User: The target is a DUF6894 family protein from Qipengyuania, possibly just one domain of it.

Target sequence: MDTSMPRYFFDLHDNFTETDDLGTELLDDPAARIAAVQFAGEVLKNEPEILEVGTLQIDARDTEGNILFTVDIRLKDRR

Starting antibody Fv, numbered sequentially along each chain: VH: QVQLQQSGPELVRPGVSVKISCKGSGYYTIVFNIHWVKQSHAESLEWIGVIHMYFGSTNYNQKFKDKATMTVDISSSTAYLELARLTSEDSAIYYCARITGSEEYGDYWGQGTLVTVSS VL: DIVMTQTPKFLLVSAGDKVTITCKASQSVGSSLTWYQQKPGQSPKLLIYYANKRATGVPDRFTGSGYGTDFTFTISTVQAEDLAVYFCQQLLGGRITFGGGTKVEIK

Backbone model:
Amino acid sequence: MDTSMPRYFFDLHDNFTETDDLGTELLDDPAARIAAVQFAGEVLKNEPEILEVGTLQIDARDTEGNILFTVDIRLKDRR
Amino acid sequence: QVQLQQSGPELVRPGVSVKISCKGSGYYTIVFNIHWVKQSHAESLEWIGVIHMYFGSTNYNQKFKDKATMTVDISSSTAYLELARLTSEDSAIYYCARITGSEEYGDYWGQGTLVTVSS
Amino acid sequence: DIVMTQTPKFLLVSAGDKVTITCKASQSVGSSLTWYQQKPGQSPKLLIYYANKRATGVPDRFTGSGYGTDFTFTISTVQAEDLAVYFCQQLLGGRITFGGGTKVEIK
Repeated sequence: MDTSMPRYFFDLHDNFTETDDLGTELLDDPAARIAAVQFAGEVLKNEPEILEVGTLQIDARDTEGNILFTVDIRLKDRR
Repeated sequence: QVQLQQSGPELVRPGVSVKISCKGSGYYTIVFNIHWVKQSHAESLEWIGVIHMYFGSTNYNQKFKDKATMTVDISSSTAYLELARLTSEDSAIYYCARITGSEEYGDYWGQGTLVTVSS
Repeated sequence: DIVMTQTPKFLLVSAGDKVTITCKASQSVGSSLTWYQQKPGQSPKLLIYYANKRATGVPDRFTGSGYGTDFTFTISTVQAEDLAVYFCQQLLGGRITFGGGTKVEIK
């Protein structure tokens, strides 16, 4: 038992894959889920046109490379 | 296009601290890991560390752990490098950069910030 | 951290000469090896990534090769505009080390 907190990696996908090779220590999986949603929100705030040409997808990975959950956002034009 | 714009040159006395900024603009800069690199002379590039622009998570070169502090300001997409207790050994050009090992995922360098520590 | 040993430190050559620069890693970095060019007064510029892939717009005279611990960078026919310092750089595990640099001057 050493440095307590798990590390999570948040990859971003749209036209490209932005792989997170640094990672972030967070309390647990519920905390990582919230962090992924907040990160997605901040990306959209800074890049609102990102959904004009595609989707925004963020995958949260653990240290073993397993994808724990995905935030998948798209804008649909229903007119 | 992605740009990393650094603050201007610093001329400072020994013993004080300096804080350098690196403002990211363009596509997806908030998801960047920003690296800081020291260049003491033309043939010397030293890695200081890396910080995530959004999460603020860091990884330092042990050599610089007591000299350098990296922070970020999400609202302005700006990374900062603070250098403490400056000596003449700290005189250098300091770069911020996005370095991914791939052209596809990004390789962008700031213009560099000259720090001169005068006696 | 992984130490990158780059040789030679300095080359004085004539236009048209072949330049060969080597980097040796203290442990395997696979293909995670980048070559940078830094012209006087400029920031480093990516030339070769993933050991042997030329970045967009980089002339064919620049090549890279190697895997694991031993890497080679070559300028087949050096031109006056190639006056620069060249660096190898590894980033395995998100941590970076640079080679000691090679200054190339043209007679």

All structures and binding effects here are computed, not measured.

Could you tell me whether H:Tyr27Ile, H:Phe55Tyr and H:Ser57Ala improve affinity? Heavy-chain H:Tyr27 grazes the target's Glu47. In CDR-H2, H:Phe55 rests against Phe10, Thr24 and Phe39, while H:Ser57 touches Leu22 and hydrogen-bonds to Thr24.

Expert: No, predicted affinity drops sharply, and the complex cannot be modelled reliably. Alanine cannot make the serine's hydrogen bond, and tyrosine may bring a hydroxyl into a largely nonpolar site, but the mutations cannot be judged separately. The starting sequence remains the working design.

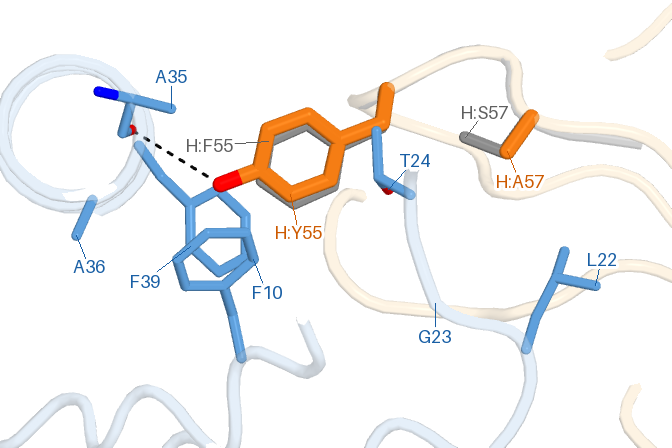
H:Phe55Tyr and H:Ser57Ala near Phe10, Thr24 and Phe39, with old side chains gray, new ones orange and target residues blue. Throughout, dashed lines are the polar contacts of just the one model drawn; the description keeps to bonds found in a majority of the models.

User: What do H:Tyr27His and H:Arg98Tyr do to binding? H:Tyr27 skims Glu47, and H:Arg98 in CDR-H3 forms a salt bridge with Glu18.

Expert: Nothing notable; predicted binding holds steady, and neither is kept. H:His27 hydrogen-bonds to Glu47 and H:Tyr98 to Glu18, which may make up for the lost salt bridge.

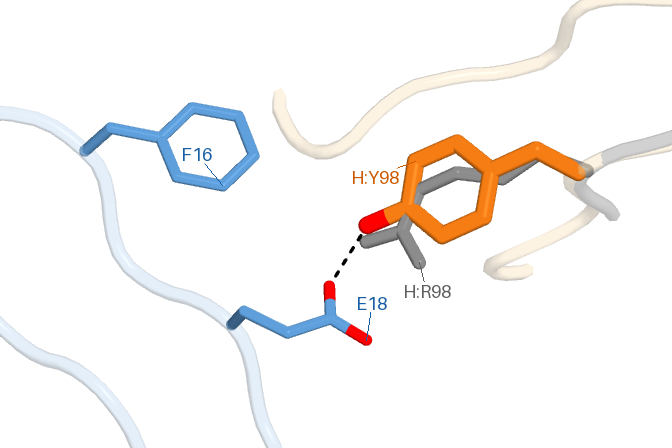
H:Arg98Tyr beside the target's Phe16 and Glu18.

User: Do H:Ser102Asp and, in the light chain, L:Gly94Ser improve complementarity? H:Ser102 has no lasting target contact, and L:Gly94 in CDR-L3 only brushes Asp21.

Expert: Yes, predicted binding improves, and both enter the working design. L:Ser94 settles against Asp21 and Leu22, while H:Asp102 stays clear of the target. A small side chain may fill a gap beside this target loop, though either mutation could be responsible.

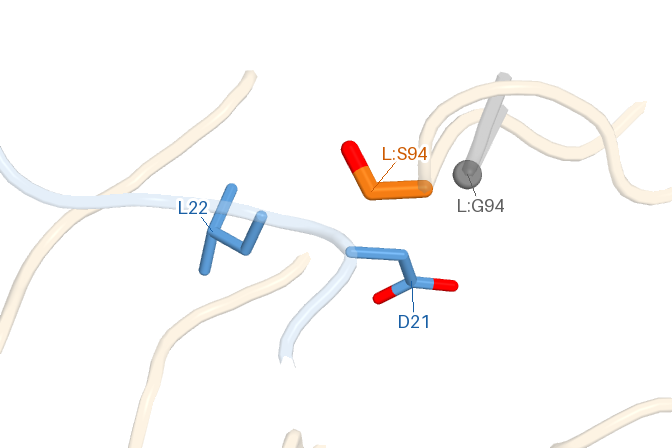
L:Gly94Ser beside the target's Asp21 and Leu22.

User: Do H:His52Lys and L:Gly93Tyr favour binding or disfavour it? H:His52 lies against Phe39, and L:Gly93 grazes Asp21.

Expert: They strongly disfavour it in the prediction and are dropped. H:Lys52 forms a salt bridge with Asp20 and touches Leu22, but leaves Phe39. L:Tyr93 still hardly reaches Asp21, and L:Ser94 switches to hydrogen-bonding with that residue. Losing the ring contact, or the glycine's flexibility, may outweigh the new charge pair.

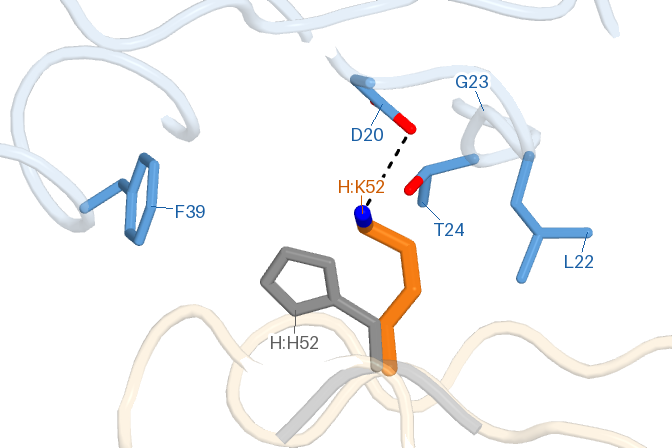
H:His52Lys among the target's Asp20, Leu22 and Phe39.

User: Would H:Ile30Glu, H:Asn33Gly and H:Ile51Leu raise affinity? In CDR-H1, H:Ile30 contacts Glu42 and Val43 on a target helix and H:Asn33 contacts Leu22, which H:Ile51 just skims.

Expert: No, predicted affinity falls, so the working design stands. H:Glu30 touches Val43 and Asn46 but sits close to Glu47, where like charges probably repel. H:Gly33 loses Leu22, and H:Leu51 remains marginal.

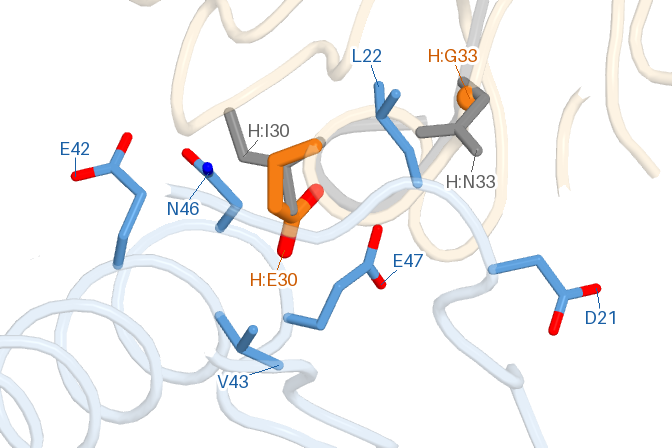
H:Ile30Glu and H:Asn33Gly with the target's Leu22, Val43 and Glu47.

User: How do H:Val31His and L:Ser94Tyr affect binding? H:Val31 touches Glu18 and Phe39, and L:Ser94 touches Asp21 and Leu22.

Expert: They weaken predicted binding and are set aside. L:Tyr94 keeps the same partners. H:His31 contacts Leu12, Phe39 and Val43, but H:Tyr28 loses Phe16 and H:Ile30 loses Val43, suggesting that the ring crowds its neighbours.

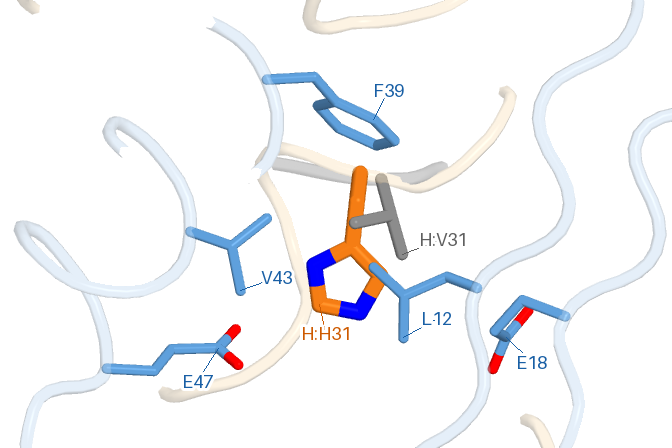
H:Val31His among the target's Leu12, Glu18, Phe39 and Val43.

User: Do H:Ser57Thr and H:Tyr105Ser make a better fit? H:Ser57 touches Leu22 and hydrogen-bonds to Thr24, while H:Tyr105 leans on Thr17.

Expert: No, modelled binding worsens, and neither is adopted. H:Thr57 keeps the hydrogen bond and adds one to the Gly23 backbone, but H:Ser105 scarcely reaches Thr17 and Glu18. The cost may lie in the lost tyrosine packing or in threonine's extra methyl.

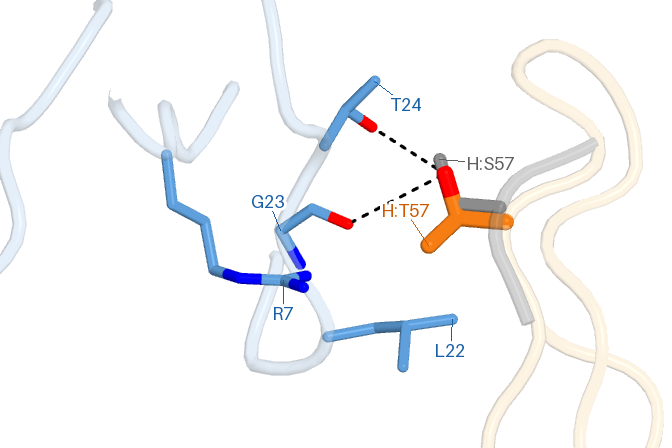
H:Ser57Thr beside the target's Leu22, Gly23 and Thr24.

User: Are H:Tyr54Leu and H:Phe55Leu favourable or unfavourable? H:Tyr54 covers Phe39 and Glu42, and H:Phe55 meets Phe10, Thr24 and Phe39.

Expert: Highly unfavourable by prediction, so both are discarded. No dependable binding arrangement emerges. Leucine is hydrophobic too, so the flat aromatic surfaces around Phe39 may be what matters.

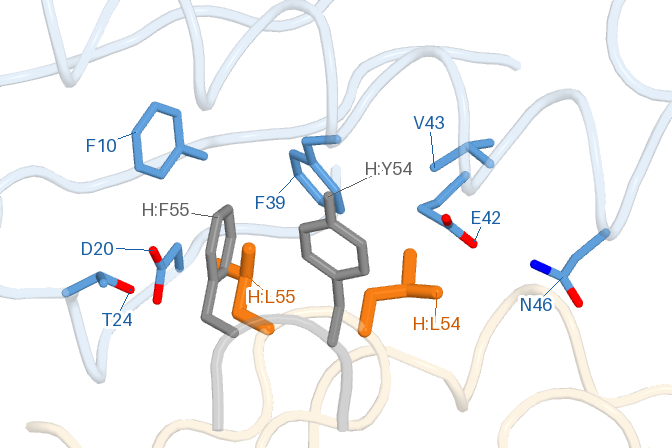
H:Tyr54Leu and H:Phe55Leu near the target's Phe10, Phe39 and Glu42.

User: Can you tell me whether H:Gly101Lys and L:Leu91His improve affinity? Neither original residue consistently touches the target.

Expert: Yes, predicted affinity improves, and both join the working design. Neither new residue makes steady contact, but CDR-H1 shifts: H:Tyr28 trades Glu47 for Val43, H:Val31 gains Leu12 and H:Phe32 gains Phe16. L:Ser94 loses Asp21. The effect seems indirect, perhaps through loop shape or added positive charge near an acidic target.

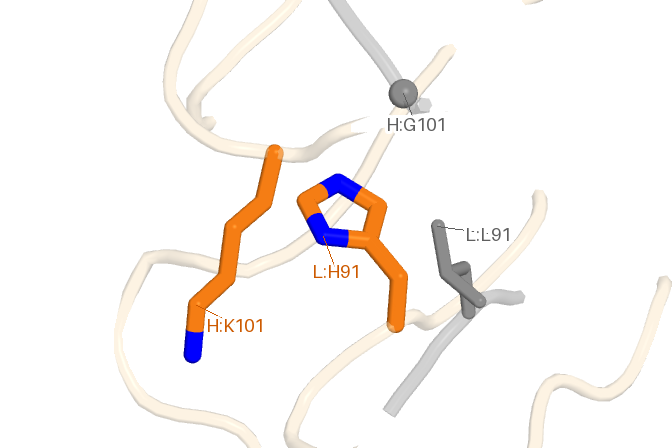
H:Gly101Lys and L:Leu91His, with no target residue close enough to draw.

User: What happens to binding with H:Tyr54His and H:Glu103Leu? H:Tyr54 contacts Phe39 and Glu42, while H:Glu103 has no steady partner on the target.

Expert: It is predicted to weaken, and the working design stays. H:His54 keeps both partners with a smaller, more polar ring, and H:Leu103 finds none. H:Asp102 gains Thr17 but approaches the like-charged Glu18, while H:Tyr28 loses Val43 and H:Val31 loses Leu12. Any of these could contribute.

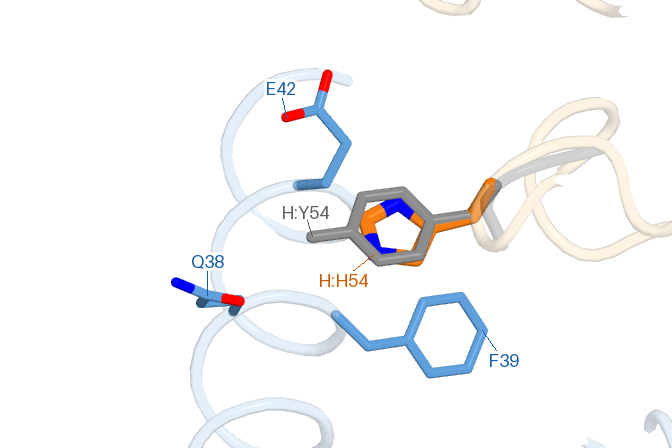
H:Tyr54His beside the target's Gln38, Phe39 and Glu42.

User: Is complementarity better with H:Tyr28His and H:Tyr54Phe? H:Tyr28 hydrogen-bonds to Asp14 and touches Leu12, Phe16, Val43 and Ile50; H:Tyr54 lies on Phe39 and Glu42.

Expert: No, predicted binding is about the same, and the variant is not kept. H:His28 retains Asp14, Leu12 and Ile50, giving up Phe16 and Val43 for hydrogen bonds to Glu47. H:Phe54 keeps its partners and adds Gln38, so the hydroxyl there looks dispensable.

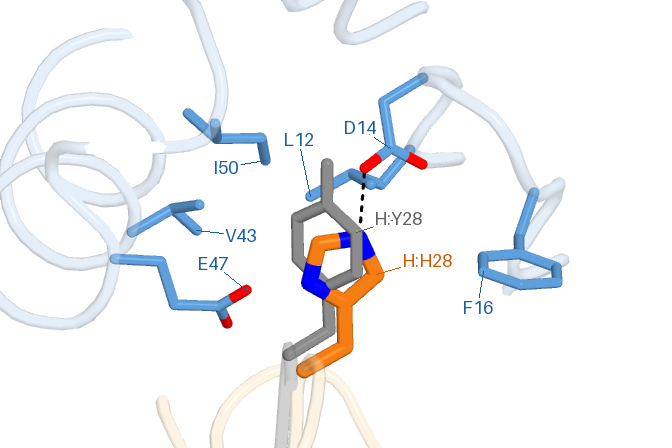
H:Tyr28His among the target's Leu12, Asp14, Phe16 and Glu47.

User: Do H:Tyr54Leu, H:Ser57Leu and L:Ser94Pro help or hinder binding? The original residues contact Phe39 and Glu42, Thr24, and Leu22, respectively.

Expert: They are predicted to hinder it severely, leaving no trustworthy model of the complex, and all are dropped. The variant removes an aromatic ring and the hydroxyl that bonds to Thr24, and proline constrains CDR-L3. Each is a plausible cause.

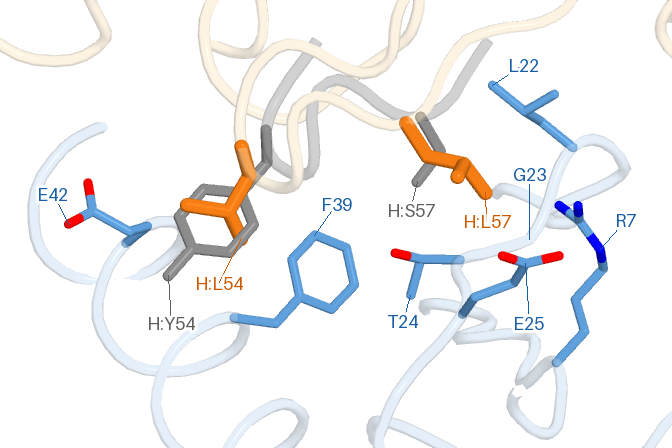
H:Tyr54Leu and H:Ser57Leu near the target's Thr24, Phe39 and Glu42.

User: Does affinity improve with H:Tyr28His, H:Ile30Val and H:Val31Ala? H:Tyr28 bonds to Asp14 amid hydrophobic residues, H:Ile30 touches Glu42 and Val43, and H:Val31 touches Leu12, Glu18 and Phe39.

Expert: Yes, computed affinity rises, and all three pass into the working design. H:His28 contacts Leu12 and Phe16 and hydrogen-bonds to Asp14, with a backbone hydrogen bond to Glu47. H:Val30 keeps only Val43, and H:Ala31 only Phe39. Smaller side chains may let CDR-H1 seat more comfortably despite touching less.

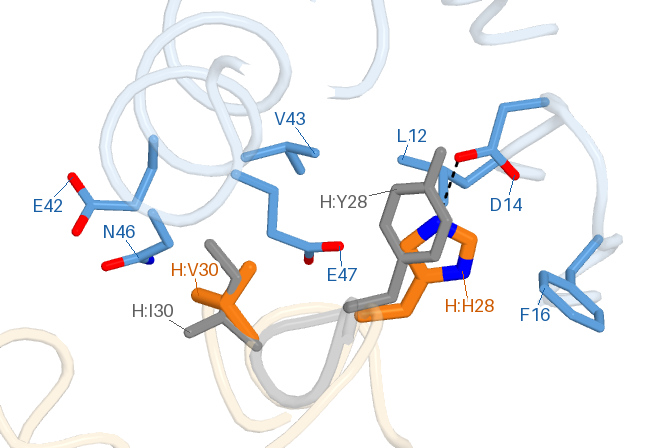
H:Tyr28His and H:Ile30Val near the target's Asp14, Phe16, Val43 and Glu47.

User: What do H:Val30Ile and H:Tyr54Phe do to binding? H:Val30 touches Val43, and H:Tyr54 touches Phe39 and Glu42.

Expert: Little; binding is expected to hold steady, so the working design is unchanged. H:Ile30 regains Glu42 and H:Phe54 adds Gln38, while H:Phe55 reaches Ala35 and H:Lys101 reaches Asp21. Both positions seem to tolerate these close substitutes.

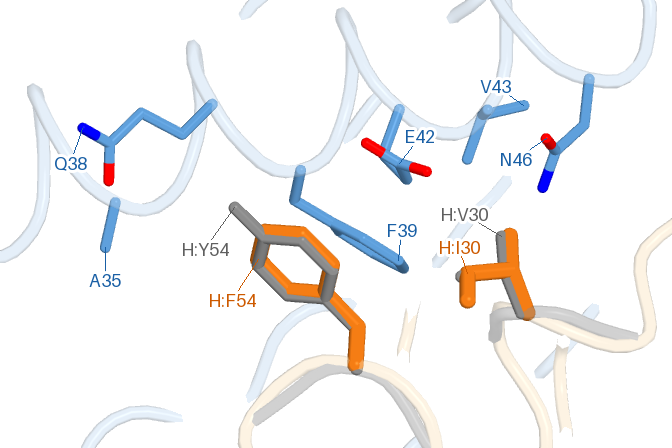
H:Val30Ile and H:Tyr54Phe beside the target's Gln38, Phe39, Glu42 and Val43.

User: Do H:Tyr27Met and H:Phe55Pro improve the fit? H:Tyr27 now rests on Phe16, and H:Phe55 on Phe10, Thr24 and Phe39.

Expert: No, predicted binding is far worse, and neither is retained. H:Met27 keeps Phe16, but H:Pro55 touches only Thr24. Although H:Val30 gains helix contacts, H:His52 loses Phe39, and H:Asn33 loses Leu22 and a hydrogen bond to Asp20. Removing the phenylalanine ring probably unsettles this whole patch.

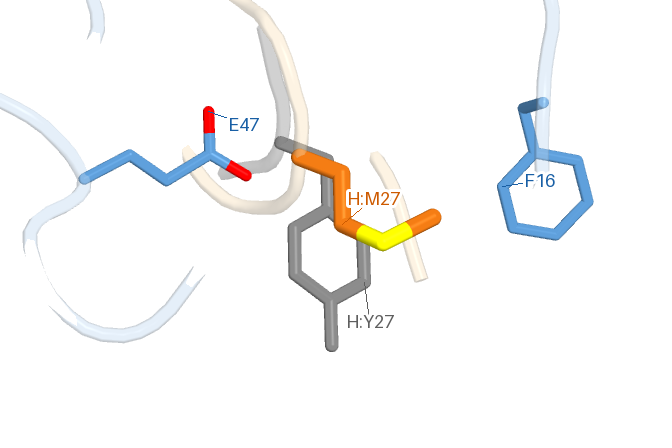
H:Tyr27Met beside the target's Phe16 and Glu47.

User: Do H:Ala31His, H:Ser57Trp and L:Gly93Tyr favour binding or disfavour it? H:Ala31 touches Phe39, H:Ser57 hydrogen-bonds to Thr24, and L:Gly93 skims Asp21.

Expert: They heavily disfavour it in the prediction, and the working design stands. H:His31 reaches Leu12, Phe39 and Val43, and H:Trp57 spreads over Arg7, Leu22, Thr24 and Glu25, while L:Tyr93 stays marginal. The hydrogen bonds from H:Ser57 to Thr24 and H:Asn33 to Asp20 disappear. Added bulk seems a poor trade for them.

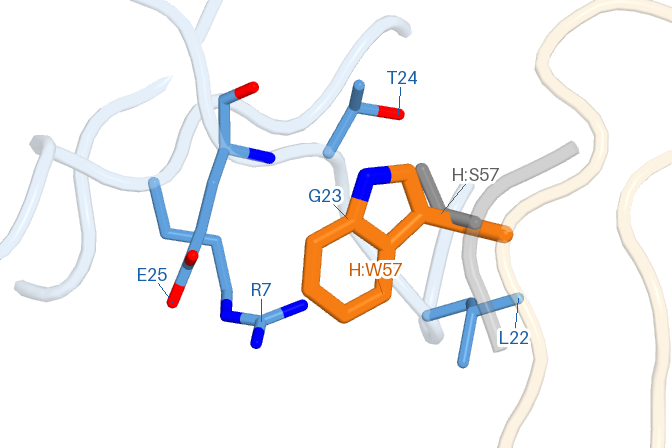
H:Ser57Trp among the target's Arg7, Leu22, Thr24 and Glu25.

User: Could you say whether H:Phe32Leu and H:Ile51Leu improve affinity? H:Phe32 contacts Glu18, and H:Ile51 grazes Leu22.

Expert: No, predicted affinity is steady, and they are not carried forward. Both leucines keep those contacts. H:Ala31 gains Leu12, and H:Asn33 swaps packing on Leu22 for hydrogen bonds to the Asp21 and Leu22 backbone. Neither position seems to depend on its exact hydrophobic side chain.

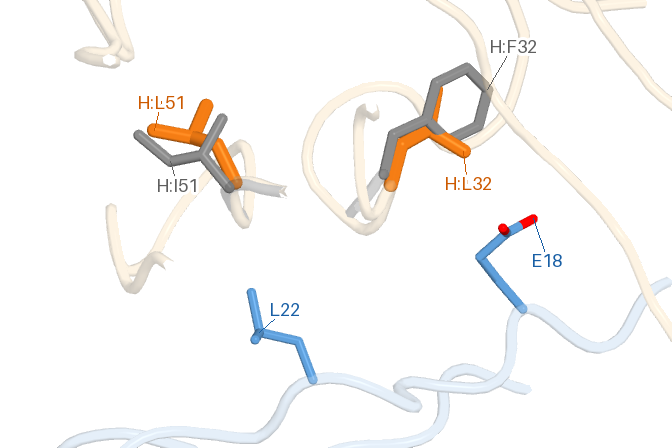
H:Phe32Leu and H:Ile51Leu with the target's Glu18 and Leu22.

User: Which design is best overall?

Expert: The one carrying H:Tyr28His, H:Ile30Val, H:Val31Ala, H:Gly101Lys, H:Ser102Asp, L:Leu91His and L:Gly94Ser. It is predicted to bind far better than the start, with a confidently modelled interface.

Its sequence is: VH: QVQLQQSGPELVRPGVSVKISCKGSGYHTVAFNIHWVKQSHAESLEWIGVIHMYFGSTNYNQKFKDKATMTVDISSSTAYLELARLTSEDSAIYYCARITKDEEYGDYWGQGTLVTVSS VL: DIVMTQTPKFLLVSAGDKVTITCKASQSVGSSLTWYQQKPGQSPKLLIYYANKRATGVPDRFTGSGYGTDFTFTISTVQAEDLAVYFCQQHLGSRITFGGGTKVEIK

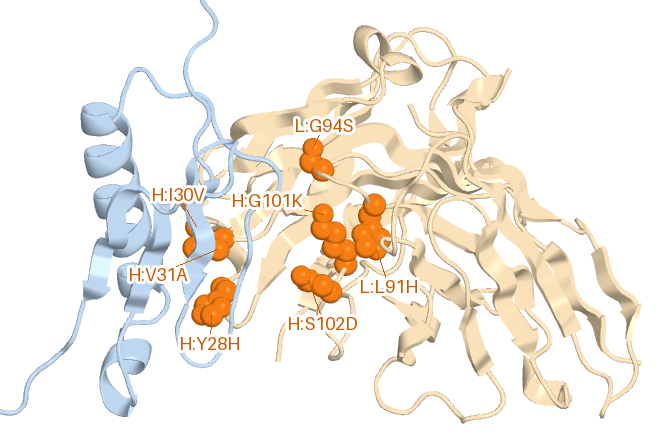
The whole final complex, with the target pale blue, the binder pale orange and side chains that differ from the start as orange spheres.

User: What does this target want from a binder?

Expert: The predictions favour rings around its Phe39: H:His52, tyrosine or phenylalanine at H:54, and H:Phe55, which also reaches Phe10. They favour the small H:Ser57 hydrogen-bonding to Thr24, with H:Asn33 and L:Ser94 against Leu22.

In CDR-H1, they favour a ring at H:28 that can bond to Asp14, valine or isoleucine at H:30 against Val43, and a small residue at H:31. Glu18 suits a polar partner at H:98, such as arginine. H:Lys101, H:Asp102 and L:His91 accompany predicted gains without steady contacts of their own.

Avoid replacing H:Phe55 or H:Ser57, and avoid leucine or histidine at H:54, acid at H:30 near Glu47, and bulky rings at H:31, L:93 or L:94. Every variant combines mutations, so these individual preferences are inferences.